Researcher: The target is an acetyltransferase (GNAT) domain-containing protein from Clostridium frigidicarnis.

Target sequence: MVDINFNVNDFRVKSVDLNNISNVNKWLHQNKFEVNDLWSSFISYYITDGEIFLAIERLDGSIVGILRGTIEDEKKIFITCYILEENCSNDNIKHDIFECLIDYINESGISEIFIGISDDDFISRQFWKDKGFTQLRRIKSYFSFENTSRDLLILTK

Starting minibinder: NYNLKISDYGVDPENLEALKKLFLRLVVEAKEVKGIDADLNEAIKDLIYEVGYAIEDQQEKQQ

Folding the sequences together gives this model.
Amino acid sequence: MVDINFNVNDFRVKSVDLNNISNVNKWLHQNKFEVNDLWSSFISYYITDGEIFLAIERLDGSIVGILRGTIEDEKKIFITCYILEENCSNDNIKHDIFECLIDYINESGISEIFIGISDDDFISRQFWKDKGFTQLRRIKSYFSFENTSRDLLILTK
Amino acid sequence: NYNLKISDYGVDPENLEALKKLFLRLVVEAKEVKGIDADLNEAIKDLIYEVGYAIEDQQEKQQ
Repeated sequence: MVDINFNVNDFRVKSVDLNNISNVNKWLHQNKFEVNDLWSSFISYYITDGEIFLAIERLDGSIVGILRGTIEDEKKIFITCYILEENCSNDNIKHDIFECLIDYINESGISEIFIGISDDDFISRQFWKDKGFTQLRRIKSYFSFENTSRDLLILTK
Repeated sequence: NYNLKISDYGVDPENLEALKKLFLRLVVEAKEVKGIDADLNEAIKDLIYEVGYAIEDQQEKQQ
């Protein structure tokens, strides 16, 4: 668990907690994001060192996105999920939130940034490519479901 | 060896606020025994999951 709380532009970026997790769950369902066992993930976040699980909120408290990741060895950050609502997501806002997050935690000495995304997430692939990230590794069939599979791409800068 | 239950802590499993307090207490206790008693650490983590799902159940009833 990594406890995070900061503001950027007109948004608050903060760790999920017992007070907002039901709002995060509701937001994910309303936006038809696939959510497998959100409560298990939330509980795991509390009991696992280095886990990041953030809600992105308007100042009125409404949820507009999430960010998930891990910090390893106090030097490496892995971002595994970054979703921002389309009506408040342009590339500048998404970039600004990301850069502020990195600055916020970089006081701890983070020097390596890794992004994990599904290979069929073409929008996210383009976003990170435009920010100078390149493919480091592809892990084949990382996401398996019955007769379908998708690769995990690891990007770095 | 350890078989921890919510009732061992005197908490009513339908009391949402008591469950939330127990959840946070158990998170601290798991950290305190980490690297000291692995069996107790795992037992507390298992109970944290049980308490977390009890919280979810009570929140869905819209208490």

Modeller: All structures and outcomes here are computed predictions, untested by experiment.

Researcher: The first round makes the binder substitutions Y49H and Q59K, both in helix 2. Y49 rests on the target's I43 and I47, while Q59 only grazes its L18, S22 and W39. What happens?

Modeller: The pair brings a large predicted loss, with no reliable bound arrangement. Histidine is smaller and more polar than tyrosine and may cover the isoleucines poorly, though Q59K could also contribute.

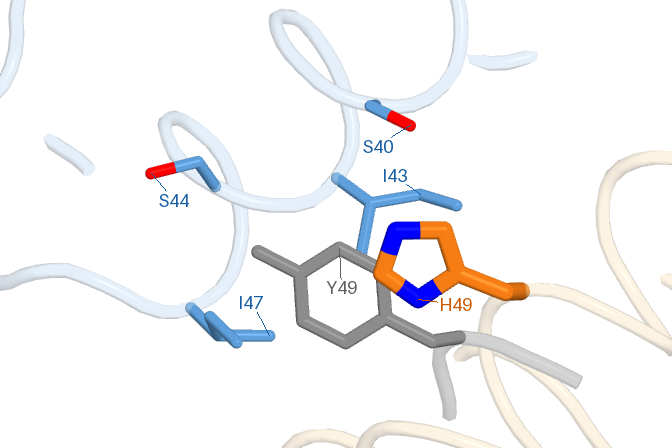
Binder Y49H is shown with target S40, I43, S44 and I47, with the old side chain gray, the new one orange and target residues blue. Dashes in these pictures mark polar contacts in a single prediction; the text follows the consensus of the predictions, so the two can differ.

Researcher: Back on the starting design, what about L24Y in helix 1 with E56N in helix 2? L24 touches target L18, and E56 lies against target W39.

Modeller: Predicted binding is essentially unchanged, so neither is kept. Y24 contacts target L18 and Y46 and hydrogen-bonds to the L18 backbone, N56 adds a hydrogen bond to W39, and binder F23 reaches target F42. The new bonds may merely repay the cost of displacing water.

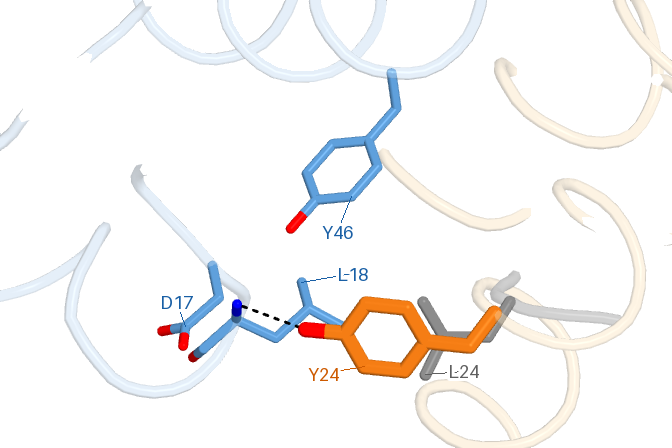
Binder L24Y is shown with target D17, L18 and Y46.

Researcher: Next come F23I, K34R and Y49R. F23, in helix 1, sits against target L18, I43 and Y46. Loop residue K34 forms a salt bridge with target D49, and Y49 covers the two target isoleucines.

Modeller: Together they are predicted to diminish binding greatly, and the binder cannot be placed with confidence. Arginine preserves the charge at 34, so losing two aromatic rings seems the likelier cause.

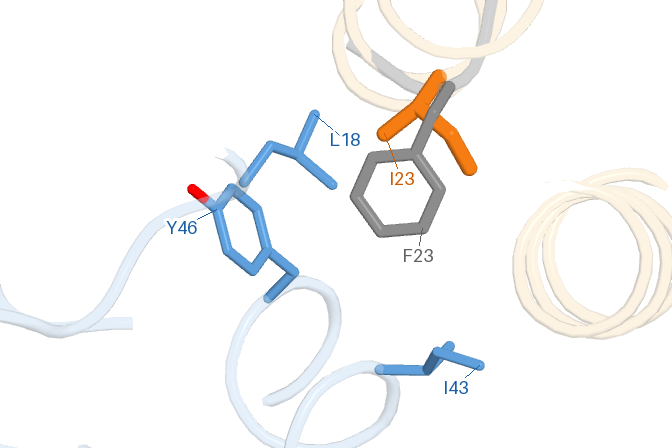
Binder F23I is overlaid on the earlier pose beside target L18, I43 and Y46.

Researcher: How do I48Y and Y53M fare? Both are in helix 2, where I48 meets target I47 and Y53 meets target S40.

Modeller: They give a large predicted loss and leave the binding mode uncertain. Tyrosine may be too bulky at 48, or methionine may miss the ring and hydroxyl at 53.

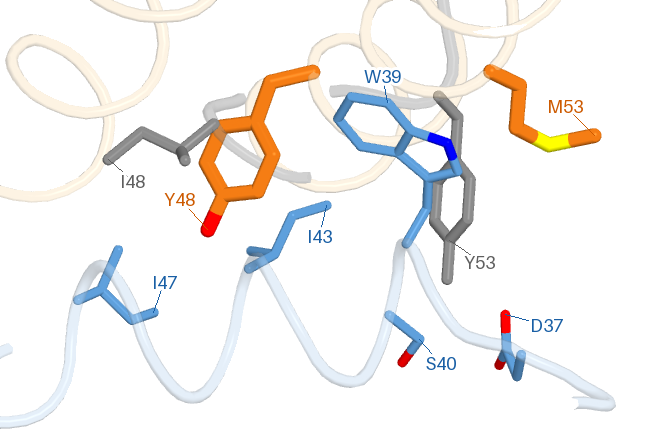
Binder Y53M and I48Y appear with target D37, W39, S40, I43 and I47.

Researcher: And F23A, I48A and Y53L? Those positions contact the target's L18, I43 and Y46 cluster, its I47 and its S40, respectively.

Modeller: Again the predicted loss is large, and no dependable complex emerges. All three side chains shrink, which probably leaves less nonpolar surface buried, but their shares cannot be separated.

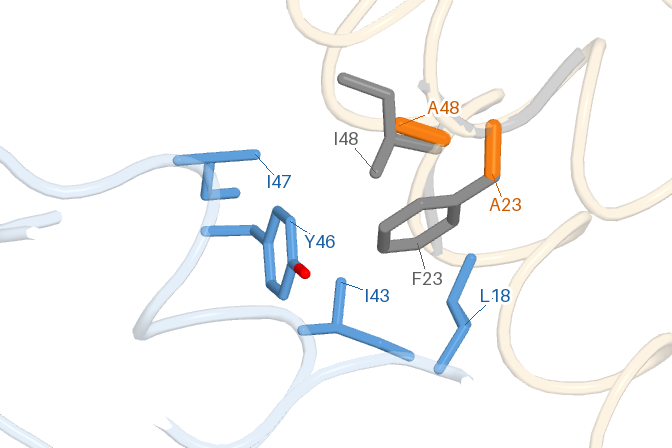
Binder F23A and I48A are overlaid on the earlier pose with target L18, I43, Y46 and I47.

Researcher: What does F23L do alone, at that same cluster of target L18, I43 and Y46?

Modeller: It is predicted to diminish binding sharply, leaving no trustworthy placement. Leucine is still hydrophobic, so this site seems to need more than greasiness, perhaps the reach and flat face of a phenyl ring.

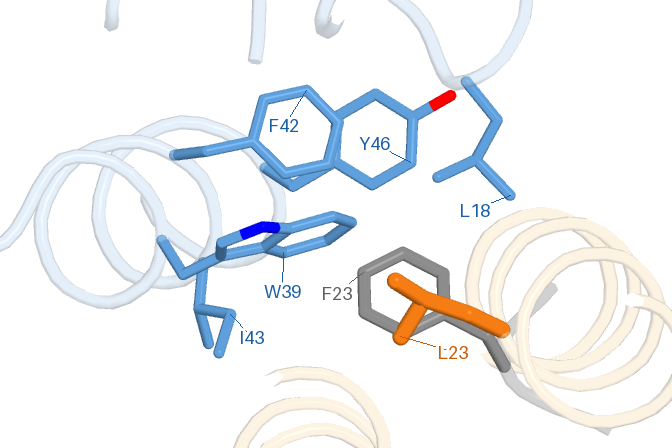
Binder F23L is shown among target L18, W39, F42, I43 and Y46.

Researcher: Still on the starting design, the next round pairs A30Y with I55V. A30, in helix 1, has no steady target contact, while I55, in helix 2, touches target L18 and W39.

Modeller: This is a predicted gain, and it becomes the best design so far. Y30 reaches target I47, which binder Y49 stops contacting, and V55 keeps only W39. The added ring plausibly extends hydrophobic coverage, although neither substitution is tested alone.

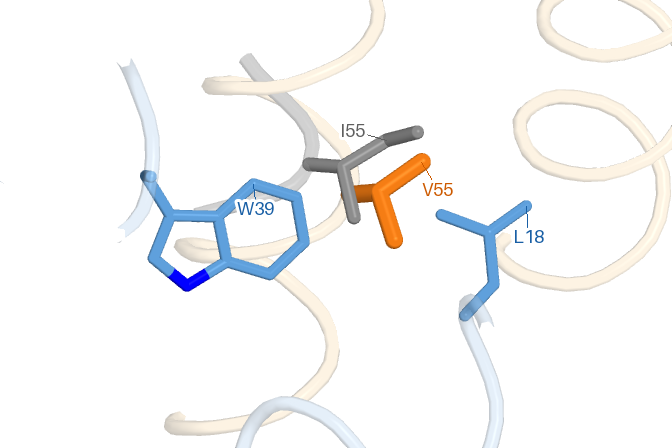
Binder I55V is shown with target L18 and W39.

Researcher: From there, what about Y30N, K45M and V55D? Y30 and helix 2 residue K45 both lean on target I47, and V55 on target W39.

Modeller: A large predicted loss follows, without a credible bound structure. Asparagine and aspartate put polar groups against nonpolar surfaces, and burying the aspartate's charge could be especially costly. The role of K45M is unclear.

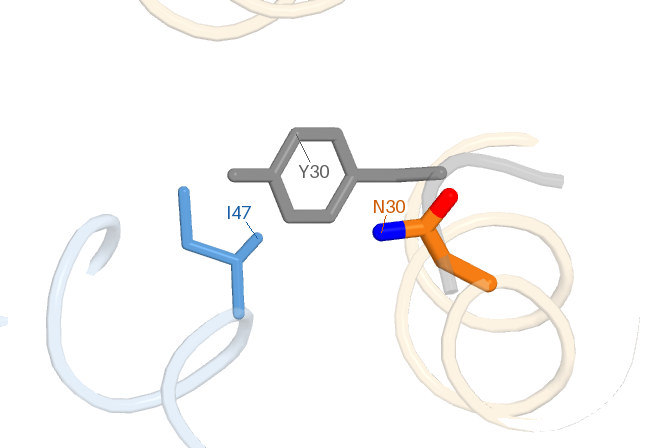
Binder Y30N is overlaid on the earlier pose beside target I47.

Researcher: Then L24F by itself? In the best design so far, L24 touches target L18 and Y46.

Modeller: It is predicted to diminish binding, so leucine stays. F24 keeps both partners, binder K31 gains a hydrogen bond to the target Y46 backbone, and binder I48 moves from target I47 to I43. The ring may nudge the helices out of their preferred fit, though tyrosine was tolerated here alongside E56N, so size alone is an incomplete explanation.

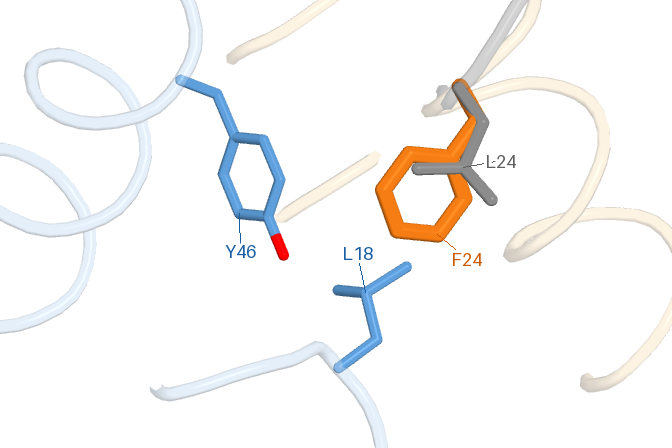
Binder L24F appears with target L18 and Y46.

Researcher: Consider F23Y, I48W and E56S. F23 occupies its target cluster, I48 contacts target I47, and E56 contacts target W39.

Modeller: The predicted loss is large, and the binder's position is unresolved. An added hydroxyl at 23 might be buried without a partner, and tryptophan might overcrowd position 48.

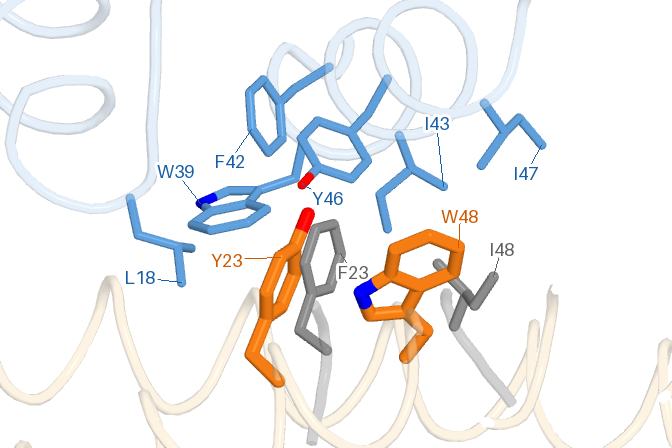
Binder F23Y and I48W are shown with target L18, W39, F42, I43, Y46 and I47.

Researcher: What of K31V with Q63R? K31, in helix 1, only brushes target Y46, and Q63, at the binder's tail, only brushes target K26.

Modeller: They are predicted to diminish binding severely, with no reliable docking. Such faint original contacts do not explain that. Valine's low preference for helices is one possibility.

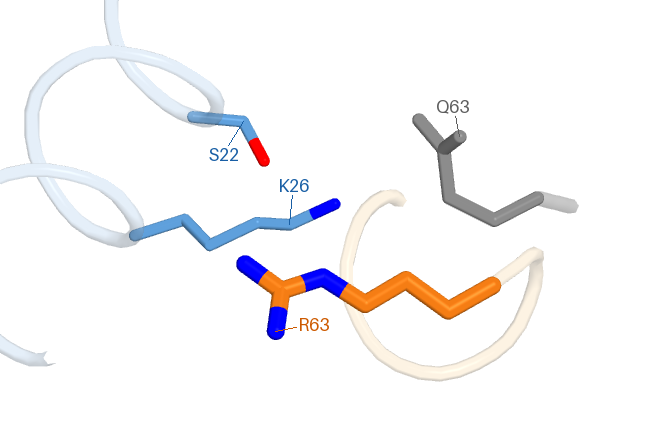
Binder Q63R is shown near target S22 and K26.

Researcher: Now Y53L alone. In the best design so far, Y53 hydrogen-bonds to target D37 and rests against target W39.

Modeller: That gives a predicted loss. L53 cannot make the hydrogen bond and hardly reaches W39, suggesting that tyrosine's hydroxyl and ring are useful here. Elsewhere, binder F23 gains target W39 and F42, and binder I48 again trades target I47 for I43.

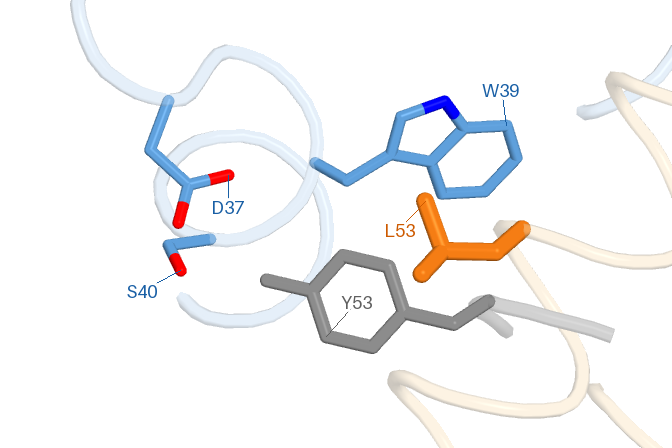
Binder Y53L appears with target D37, W39 and S40.

Researcher: And E56K, which reverses the charge of a residue lying against target W39?

Modeller: It is predicted to boost binding and is carried forward. K56 still contacts W39, while binder Y53 gains a hydrogen bond to the target S40 backbone and contact with target I43. Lysine may suit the electron-rich tryptophan ring and nearby acidic target D37 better than glutamate does.

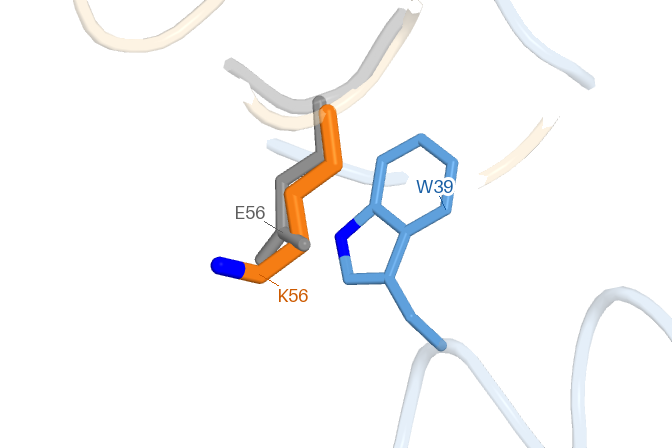
Binder E56K is shown beside target W39.

Researcher: Next are K20R, F23Y and Y30R, all in helix 1. K20 touches target L18 and hydrogen-bonds to target N19, F23 sits in its usual cluster, and Y30 covers target I47.

Modeller: The result is a large predicted loss, with no well-defined complex. Both variants containing F23Y fare badly, which casts suspicion on its hydroxyl, but either arginine could also be responsible.

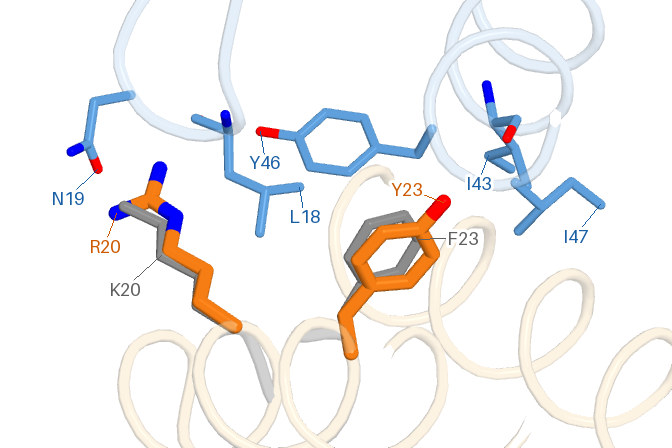
Binder F23Y and K20R are overlaid on the earlier pose with target L18, N19, I43, Y46 and I47.

Researcher: What about K20V with G52L? K20 has those contacts with target L18 and N19, and G52, in helix 2, lightly touches target W39 and I43.

Modeller: This pair is predicted to diminish binding greatly, and its placement is uncertain. Valine cannot supply lysine's hydrogen bond, and leucine may not fit where glycine lets the helix approach closely.

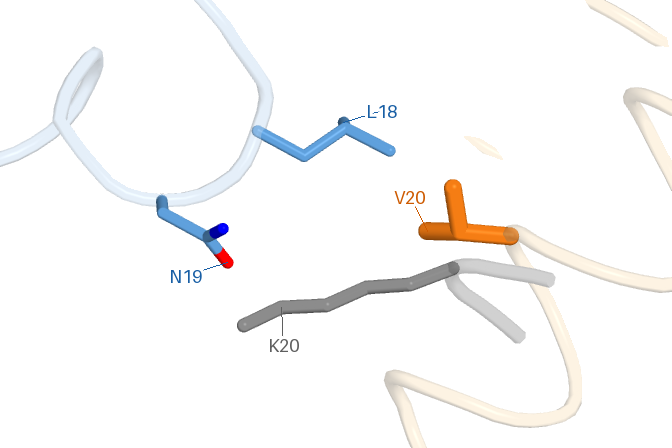
Binder K20V is overlaid on the earlier pose beside target L18 and N19.

Researcher: How about K21A and R25Q in helix 1, with N41Q in helix 2? None of the original residues contacts the target steadily.

Modeller: There is a predicted gain, and all three join the best design so far. The new residues make no steady target contact either, so contacts do not explain it. Alanine and glutamine at 21 and 41 might help stabilize the helices.

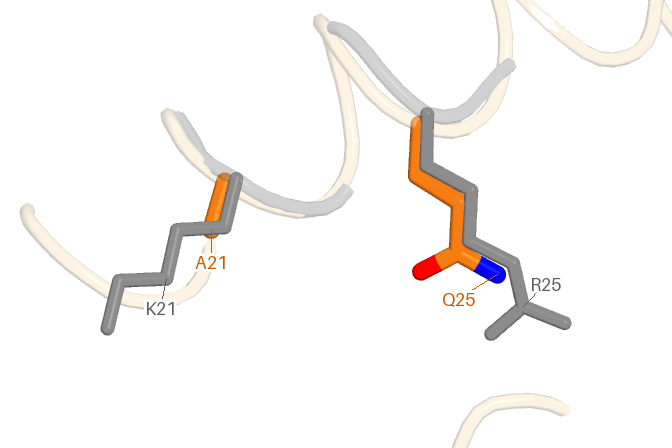
Binder K21A and R25Q are shown, with no target residue close enough to draw.

Researcher: And I48A with Y49F? I48 rests on target I47, and Y49 on target I43.

Modeller: They bring a large predicted loss and are dropped. F49 contacts target S40, I43 and S44, but A48 loses I47 and only skims I43. A gap at 48 is a plausible cause, though removing the hydroxyl at 49 may also matter.

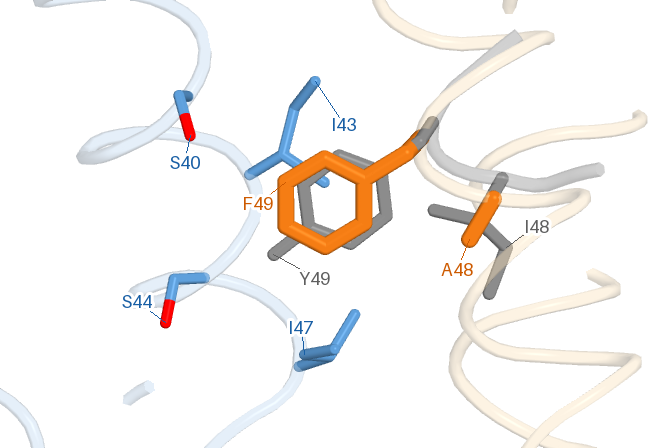
Binder Y49F and I48A appear with target S40, I43, S44 and I47.

Researcher: Which design is best overall?

Modeller: The one carrying K21A, R25Q, A30Y, N41Q, I55V and E56K. It shows a large predicted gain over the start, with a confidently modelled interface.

Final sequence: NYNLKISDYGVDPENLEALKALFLQLVVEYKEVKGIDADLQEAIKDLIYEVGYAVKDQQEKQQ

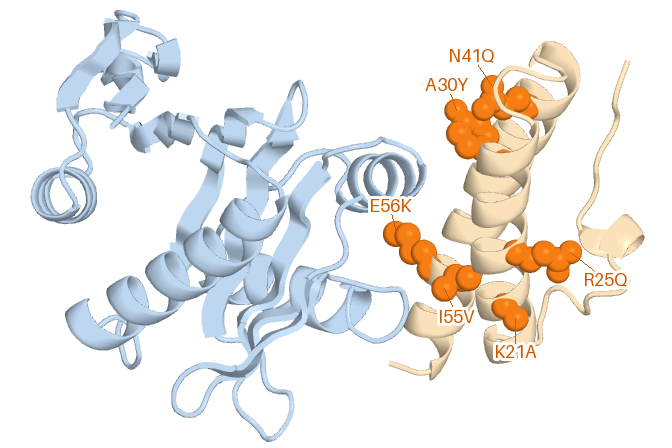
The whole final complex shows the target in pale blue and the binder in pale orange, with side chains that differ from the start as orange spheres.

Researcher: What does this target want from a binder?

Modeller: The predictions favor two helices covering the target's hydrophobic L18, W39, I43, Y46 and I47. On binder helix 1, the clearest preference is phenylalanine at 23, where even leucine falls far short. Aliphatic L24 and V27 lie against target Y46, and Y30 reaches target I47.

On binder helix 2, they favor tyrosine at 53, which combines packing with hydrogen bonds to target D37 and S40, and lysine over glutamate at 56, joining nonpolar V55 against target W39. Binder K45, I48 and Y49 cover the target's isoleucines. Medium-sized I48 and aromatic Y49 look worth keeping, although they are only changed in combinations. At the rim, binder K20 hydrogen-bonds to target N19, and binder Q59 to target S22 and the L18 backbone.

The predictions argue against replacing binder F23, and against phenylalanine at 24 or leucine at 53. More tentatively, they disfavor resizing 48, adding bulk at 52, and putting strongly polar side chains at 30 or 55.